# Nanobody variants against the CSF-1 receptor

The target is an Ig-like C2-type domain of human macrophage colony-stimulating factor 1 receptor. The site lies mostly on beta strands and mixes hydrophobic and polar side chains.

Target sequence: PEVSVIWTFINGSGTLLCAASGYPQPNVTWLQCSGHTDRCDEAQVLQVWDDPYPEVLSQEPFHKVTVQSLLTVETLEHNQTYECRAHNSVGSGSWAFIPIS

Starting nanobody: QVQLQESGGGLVQPGSSLRLSCAASGFTFEKTNMHWVRQAPGKGPEWVSIILTNGRLKNYATSVKGRFSISRDNPSKTLYLQMNSLRPEDSAVYYCARANPLEFDRPGGAVGFDYRGQGTQVTVSS

Predicted structure:
Amino acid sequence: PEVSVIWTFINGSGTLLCAASGYPQPNVTWLQCSGHTDRCDEAQVLQVWDDPYPEVLSQEPFHKVTVQSLLTVETLEHNQTYECRAHNSVGSGSWAFIPIS
Amino acid sequence: QVQLQESGGGLVQPGSSLRLSCAASGFTFEKTNMHWVRQAPGKGPEWVSIILTNGRLKNYATSVKGRFSISRDNPSKTLYLQMNSLRPEDSAVYYCARANPLEFDRPGGAVGFDYRGQGTQVTVSS
């Protein structure tokens, strides 16, 4: 079973949402990273927020669990990347947000 | 059938408070993120606030932060917006809306808001 980011939202007010699905239930980590990138390297990481118990949106026994995580920032830094990573013991998936204009 | 019904608007003076309500039915309210969106005459919709399903995680547009407070009561399937220190620029029709990640519409920031009510008019005039 793979973990994947299935839905995202970002707006100019600094609201970032990441919904992910996987089995077992994934947790979410947010990274703020220098520069624009598809995936943050460890050296690029400026700040990390963990969400080990994201809100569960749907679950059924022995089926993928869908969760969501909210990151709020006061000011989006347009020269940086924000990444949500959803992961469990089996795998991971991610989505990179690059704020443009 | 999905229904959203807004209420609580009115004509008030600057500095006043109002509390908007949104009664929801026809869907699993407690598993749905809820938003407030407002629209002034001749303008496009303006996003106001979000509240996640558990009622604890929220955010606001910069123009209303510190003055407005979103809340929800999942047992009664009701969404609220407490609006304090109202200004003339807050005048608009206010709509509650849902955006459910399980109902994919547009990934990447163009969330499909589902408006069902006629909205409630808020008019702040000096």
């Amino acid at each position: 079973p793979e973990v994947s980011v299935i839905w995202t939202f970002i707006n100019g007010s600094g609201t970032l949402l990441c919904a992910a699905s996987g089995y077992p239930q994934p947790n979410v980590t947010w990274l703020q990273c220098s520069g624009h990138t598809d995936r943050c390297d460890e050296a690029q990481v400026l700040q990390v927020w963990d969400d080990p118990y994201p809100e569960v949106l749907s679950q059924e026994p022995f089926h993928k669990v869908t969760v969501q995580s909210l990151l709020t920032v006061e000011t989006l830094e347009h020269n940086q990347t924000y990444e949500c990573r959803a992961h469990n013991s089996v795998g991971s998936g991610s989505w990179a947000f690059i704020p443009i204009s | 059938q999905v229904q959203l019904q807004e209420s609580g608007g009115g004509l008030v003076q600057p500095g006043s408070s109002l509390r908007l309500s949104c009664a929801a039915s026809g869907f699993t309210f407690e598993k749905t993120n809820m938003h407030w969106v407002r629209q002034a005459p001749g303008k496009g919709p303006e996003w106001v606030s979000i509240i996640l399903t558990n009622g604890r995680l929220k955010n606001y547009a910069t123009s209303v932060k510190g003055r407005f407070s979103i809340s929800r009561d999942n047992p009664s399937k009701t969404l609220y917006l407490q609006m304090n220190s109202l200004r003339p620029e807050d005048s608009a029709v206010y709509y509650c809306a849902r955006a459910n990640p399980l109902e994919f519409d547009r990934p990447g920031g163009a969330v499909g808001f589902d408006y069902r009510g006629q909205g409630t008019q808020v008019t702040v005039s000096s």

Every structure and binding effect described here is predicted by computation, not measured.

Numbering is sequential along each chain, not an antibody scheme, and residues belong to the binder unless marked as the target's. Each trial makes its swaps on the baseline, the best design so far.

## Trial 1: Leu57Ile/Phe104Lys

Evaluate Leu57Ile/Phe104Lys: better predicted binder, worse, or equivalent?

Result: A far worse predicted binder.

In the baseline, Leu57 in CDR2 rests on target Leu70, and Phe104 in CDR3 on target Ile6. The variant has no reliable placement. A charge at a hydrophobic contact may be costly, but isoleucine's different branching could also matter. Neither swap is kept.

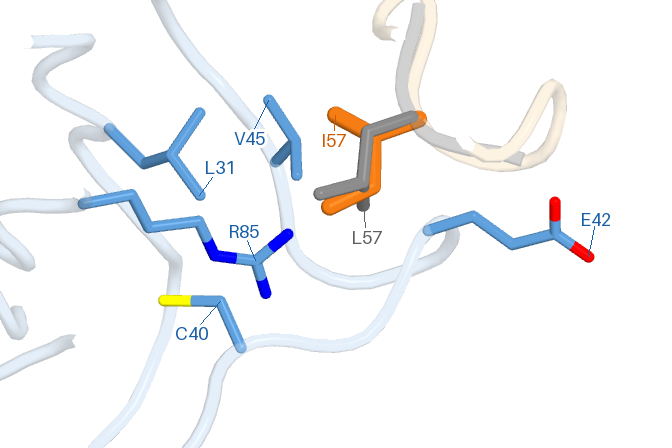
Leu57Ile near target Leu31, Cys40 and Glu42, with the old binder overlaid on the new pose (old side chain gray, new orange, target residues blue). Only one of the repeated predictions is pictured each time, with dashes for its possible hydrogen bonds; the discussion ignores those that don't recur across predictions.

## Trial 2: Lys31Asp/Thr53Ser/Asn54Ser/Leu102Phe

What would you expect these swaps to do to binding strength, if anything?

Result: They are predicted to weaken it.

In CDR2, Ser53 loses threonine's hydrogen bonds to target Glu55, while Ser54 keeps asparagine's bonds there but not its packing. Positions 31 and 102 lose glancing contacts. The pose shifts, and new Phe104 contacts with target Thr8 and Trp95 apparently fail to compensate. The baseline stays.

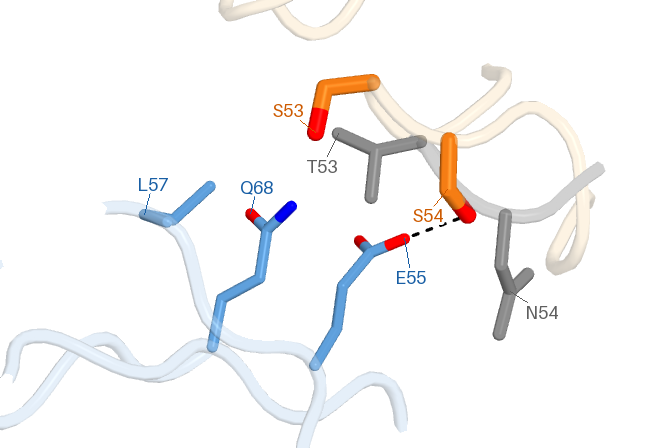
Thr53Ser/Asn54Ser with target Glu55, Leu57 and Gln68.

## Trial 3: Asn33Ala/Thr53Met

In which direction does Asn33Ala/Thr53Met push predicted binding?

Result: Steeply downward.

Asn33 in CDR1 hydrogen-bonds to target Gln68, and Thr53 to target Glu55. Both replacements are nonpolar, and no convincing complex forms. A lost polar anchor or crowding by methionine could be responsible. Both are dropped.

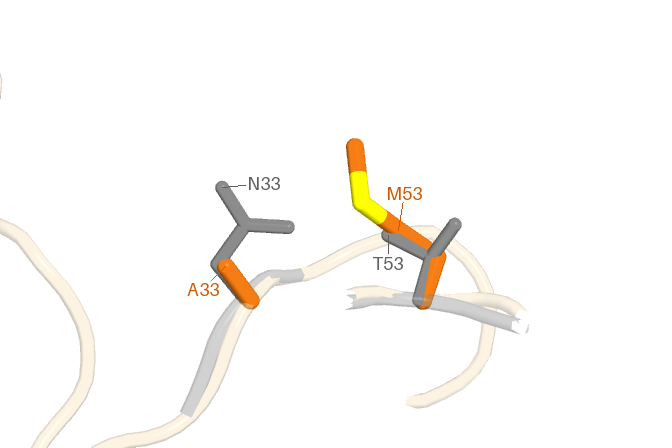
Asn33Ala/Thr53Met, old binder overlaid on the new pose, with no target residue near enough to draw.

## Trial 4: Thr53Ser/Gly109Asp

Evaluate Thr53Ser/Gly109Asp: better predicted binder, worse, or equivalent?

Result: Predicted to be far worse.

Thr53 bonds to target Glu55 and Gly109 in CDR3 grazes target Thr8, but the variant's position is uncertain. Glycine permits backbone shapes that aspartate resists, so loop strain is one possible cause. The starting design remains the baseline.

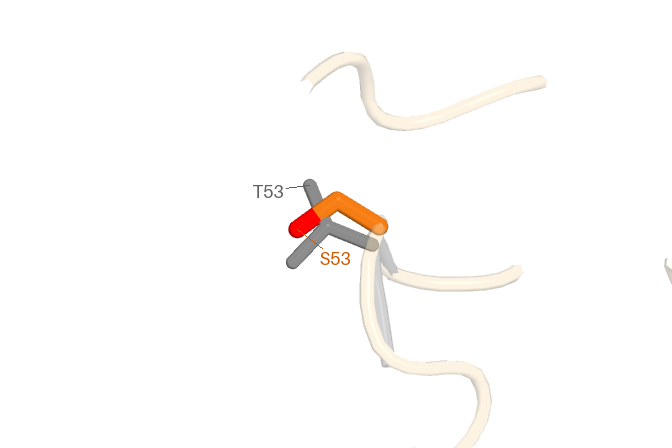
Thr53Ser, old binder overlaid on the new pose, with no target residue within drawing range.

## Trial 5: Thr53Ser/Asn54Ser/Val111Asp

What effect, if any, would you expect these swaps to have on binding?

Result: They probably weaken predicted binding.

Both serines hydrogen-bond to target Glu55, and Ser53 also reaches target Gln68. In CDR3, Asp111 gives up valine's packing on target Trp7 and Phe9, aromatic partners that may suit a carboxylate poorly. The pose shifts and gains contacts elsewhere, blurring the cause. Nothing carries forward.

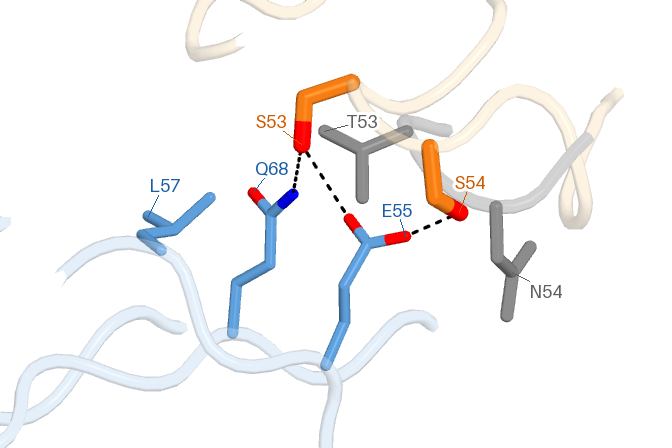
Thr53Ser/Asn54Ser beside target Glu55, Leu57 and Gln68.

## Trial 6: Thr53Gly/Asn54Lys/Pro107Tyr

In which direction does Thr53Gly/Asn54Lys/Pro107Tyr push predicted binding?

Result: Sharply upward, making this the baseline.

Pro107 in CDR3 only brushes target Thr8, whereas Tyr107 lies against target Ile98 and Ile100 and pairs backbones with the latter. As the pose shifts, Phe104 adds packing on target Val5 and Trp95. This wider hydrophobic footprint plausibly helps, though no swap is isolated.

Gly53 and Lys54 still hold target Glu55 through their backbones, suggesting that the old side-chain hydrogen bonds are dispensable.

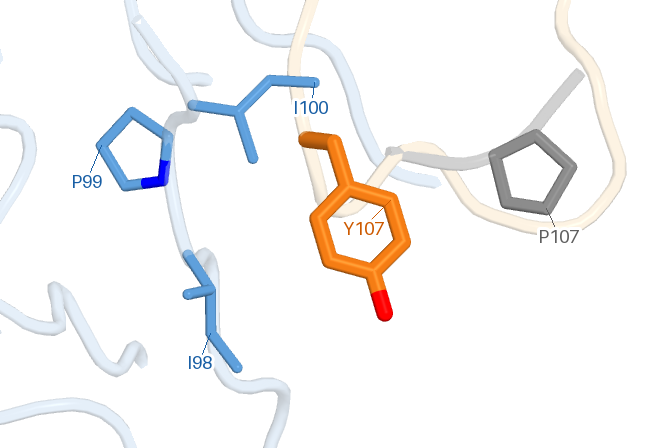
Pro107Tyr with target Ile98, Pro99 and Ile100, old binder overlaid on the new pose.

## Trial 7: Thr32Tyr/Phe104Met

Evaluate Thr32Tyr/Phe104Met: better predicted binder, worse, or equivalent?

Result: A slightly better predicted binder, and both swaps are kept.

Position 32 in CDR1 makes no lasting contact either way. Flexible, nonpolar Met104 covers the same target residues as phenylalanine: Val5 through Thr8, and Trp95. Glu103 gains a backbone bond to target Thr8, while Arg106 loses a salt bridge to target Asp38 and Val111 its packing on target Phe9. This trade does not clearly explain the gain.

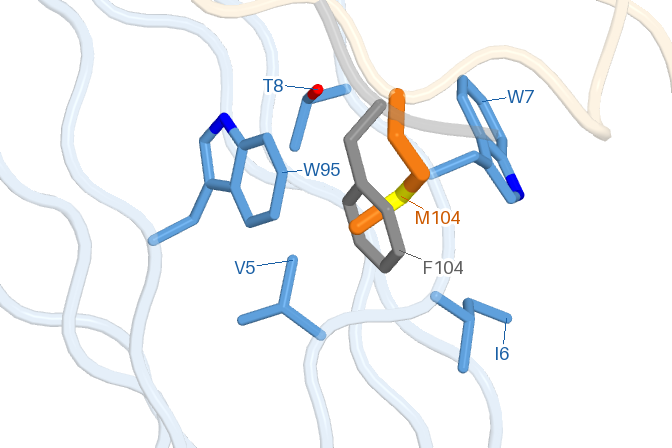
Phe104Met with target Val5, Ile6, Trp7, Thr8 and Trp95.

## Trial 8: Lys58Ser/Pro101Ile/Glu103Lys

What would you expect this trio to do to binding strength, if anything?

Result: It is predicted to weaken binding greatly.

Lys58 in CDR2 skims target Leu70 and Thr72. In CDR3, Pro101 skims target Ile6 and Trp7, and Glu103 pairs backbones with target Thr8. The variant lacks a dependable pose, which these modest contacts do not explain. The baseline holds.

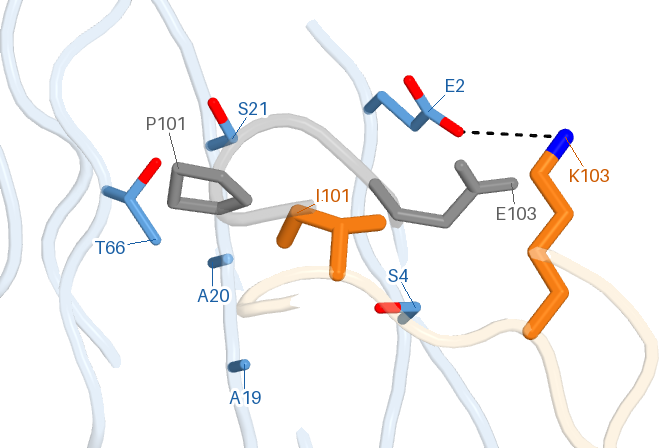
Pro101Ile/Glu103Lys near target Glu2, Ser4 and Ala19, old binder overlaid on the new pose.

## Trial 9: Lys58Ser/Asn100Asp/Pro101Ile/Glu103Lys

In which direction do these four swaps push predicted binding?

Result: Far downward, so none is kept.

With Asn100Asp added, a pose is resolved, although neither residue at 100 steadily touches the target. Ser58 and Ile101 make only light contact, and Lys103 retains the backbone pairing. Despite some new contacts, Gly53 loses its bond to target Glu55 and Met104 its packing on target Ile6, which may contribute.

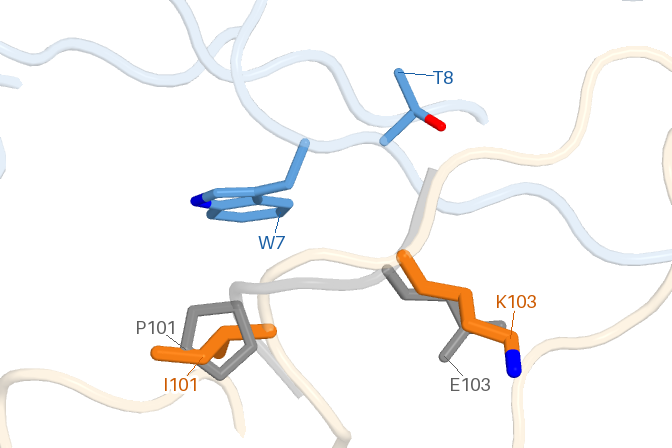
Pro101Ile/Glu103Lys with target Trp7 and Thr8.

## Trial 10: Pro101Ile/Glu103Lys

Evaluate Pro101Ile/Glu103Lys: better predicted binder, worse, or equivalent?

Result: A far worse predicted binder, leaving the baseline unchanged.

The old residues sit along target Ile6 to Thr8, but the new ones cannot be placed with confidence. Lys58Ser is therefore not needed for such a loss. Removing a rigid proline while reversing a nearby charge may unsettle CDR3 in this sequence context.

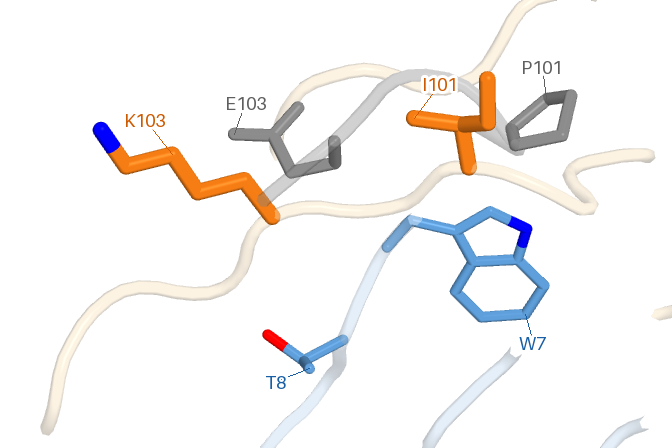
Pro101Ile/Glu103Lys beside target Trp7 and Thr8.

## Trial 11: Lys58Ser/Pro101Ile/Glu103Lys/Ala110Glu

How would you expect these swaps to affect binding, if at all?

Result: They are predicted to strengthen it slightly, and all four join the baseline.

Ile101 now packs against target Trp7, Lys103 keeps the backbone bond to target Thr8, and Ser58 grazes target Leu70. Only Ala110Glu separates this variant from trial 8, so it accounts for the recovery, yet position 110 has no steady target contact. Glutamate may stabilize CDR3 by offsetting the charge of Lys103.

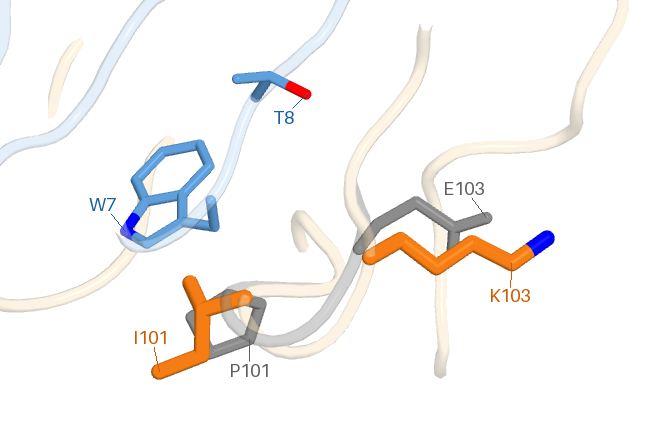
Pro101Ile/Glu103Lys alongside target Trp7 and Thr8.

## Trial 12: Lys54Leu/Asn100Leu

In which direction does Lys54Leu/Asn100Leu push predicted binding?

Result: Sharply downward.

Lys54 lies against target Glu55 and bonds to it through the backbone, while Asn100 brushes target Trp7. With two leucines, no trustworthy pose emerges. Losing a positive charge beside glutamate could matter, as could reshaping CDR3. The baseline stays.

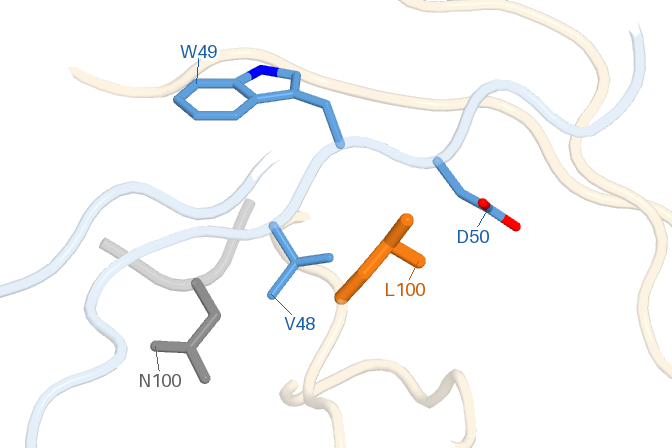
Asn100Leu near target Val48, Trp49 and Asp50, old binder overlaid on the new pose.

## Trial 13: Leu52Ser/Asn59Tyr/Met104Ile/Arg106Tyr

Evaluate this combination: better predicted binder, worse, or equivalent?

Result: Predicted to be far worse, and set aside.

All four positions are well connected in the baseline. Leu52 covers target Leu17 and Leu70, Asn59 hydrogen-bonds to target Thr15, and Met104 spans target Val5 to Thr8. Arg106 again has its salt bridge to target Asp38 and rests on target Trp95 and Ile98. The variant docks unreliably, and any of the swaps could be responsible.

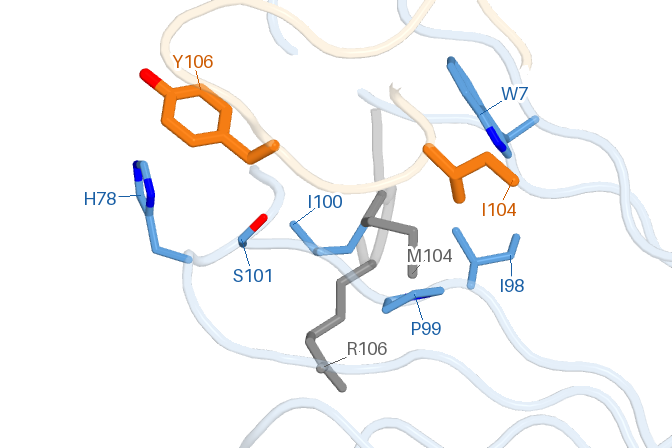
Met104Ile/Arg106Tyr near target Trp7, His78, Ile98 and Ile100, old binder overlaid on the new pose.

## Trial 14: Lys31Glu/Ile101Pro/Met104Phe/Tyr107Arg

What would you expect these swaps to do to binding, if anything?

Result: They are predicted to weaken it greatly.

The new pose is too uncertain to assign contacts. Pro101 and Phe104 both appear in earlier baselines, so suspicion falls more on charged Arg107, replacing the ring against target Ile98 and Ile100, or on the charge reversal at 31, near target Leu57. Neither is isolated, and the baseline holds.

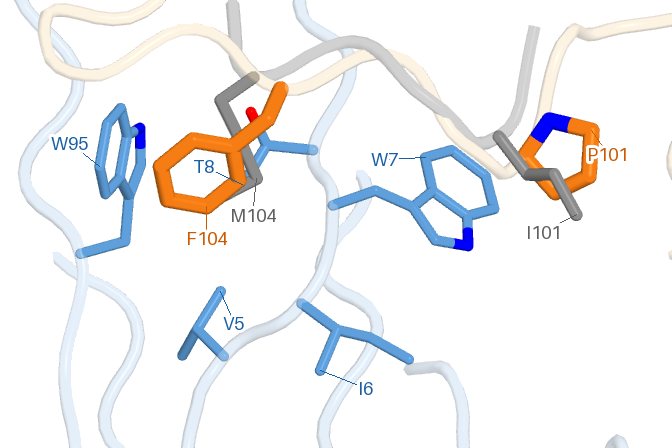
Ile101Pro/Met104Phe with target Val5 through Thr8 and Trp95.

## Trial 15: Asn33Trp/Ser58Lys

In which direction does Asn33Trp/Ser58Lys push predicted binding?

Result: Downward, so neither is kept.

Trp33 trades the hydrogen bond to target Gln68 for packing on target Leu17, while position 58 stays peripheral. The pose shifts: Leu52 loses target Leu17, and His35 moves from target Phe9 to its neighbors. The bulky indole may displace contacts more useful than its own.

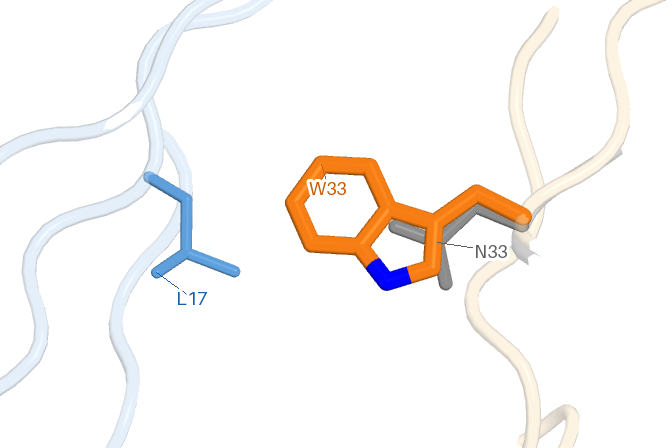
Asn33Trp with target Leu17, old binder overlaid on the new pose.

## Trial 16: Asn100Asp/Ile101Val/Asp105Gly

Evaluate Asn100Asp/Ile101Val/Asp105Gly: better predicted binder, worse, or equivalent?

Result: A far worse predicted binder.

Val101 still meets target Trp7, and Asp100 makes no steady contact. Gly105 keeps backbone bonds to target Thr8 and Trp95 but lacks aspartate's packing on target Ile10. Lys103 loses its backbone pairing and Met104 loses target Val5, perhaps reflecting a looser CDR3. The baseline stays.

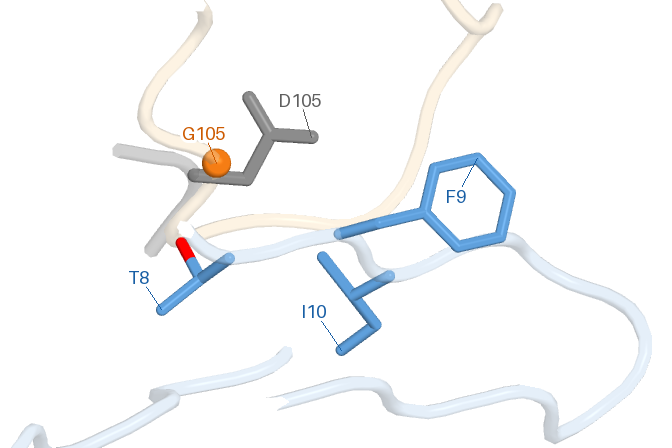
Asp105Gly with target Thr8, Phe9 and Ile10.

## Trial 17: Glu30Asp/Ala99His/Asp105Gly/Gly112Glu

What change in binding strength, if any, would you expect here?

Result: A large predicted weakening, and nothing is kept.

Gly105 gives up the hold on target Thr8, Ile10 and Trp95. His99 only grazes the target, and Asp30 and Glu112 make no lasting contact. The pose shifts, separating Leu52 from target Leu17. Both variants with Asp105Gly fare poorly, but added bulk at 99 and 112 could also distort CDR3.

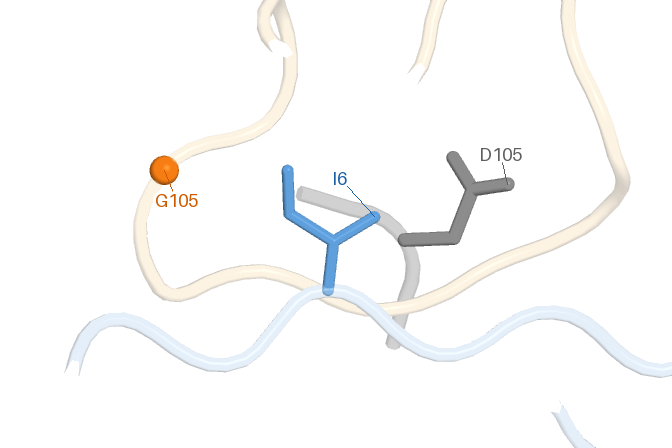
Asp105Gly with target Ile6, old binder overlaid on the new pose.

## The design overall

The trial 11 variant ranks highest, with predicted binding far better than the start. It carries Thr32Tyr/Thr53Gly/Asn54Lys/Lys58Ser/Pro101Ile/Glu103Lys/Phe104Met/Pro107Tyr/Ala110Glu.

Final sequence: QVQLQESGGGLVQPGSSLRLSCAASGFTFEKYNMHWVRQAPGKGPEWVSIILGKGRLSNYATSVKGRFSISRDNPSKTLYLQMNSLRPEDSAVYYCARANILKMDRYGGEVGFDYRGQGTQVTVSS

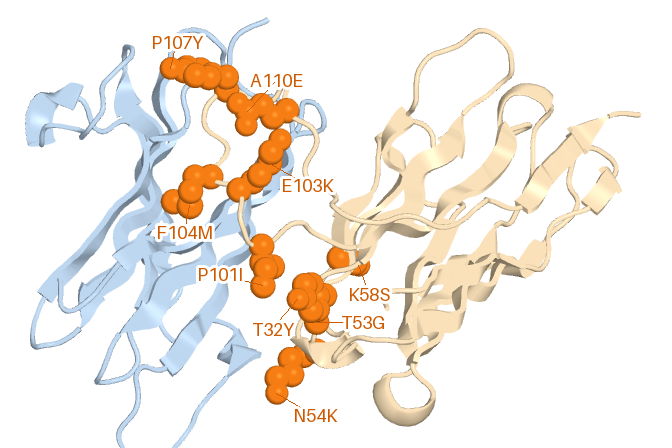
The whole final complex, target pale blue and binder pale orange, with side chains that differ from the start as orange spheres.

## What this target wants from a binder

The predictions favor a CDR3 that combines hydrophobic packing with backbone hydrogen bonds. Nonpolar Ile101 and Met104 cover target Trp7, with Met104 extending to target Trp95, and aromatic Tyr107 covers target Ile98 and Ile100. Long, positive Arg106 supplies packing and a salt bridge to target Asp38. The backbones of 103 and 105 hold target Thr8.

Elsewhere, they favor small polar side chains at 33 and 59 for target Gln68 and Thr15, leucines at 52 and 57 around target Leu70, and Gly53 and Lys54 offering backbone bonds to target Glu55. The rings of His35 and framework Trp47 add packing on target Phe9 and Asn11, respectively.

They disfavor combinations that put charge at 104 or 107, bulk at 33 or 53, or glycine at 105, though none of these swaps is tested alone. Context matters too: Ile101 with Lys103 is favored only alongside Glu110, a residue with no steady target contact.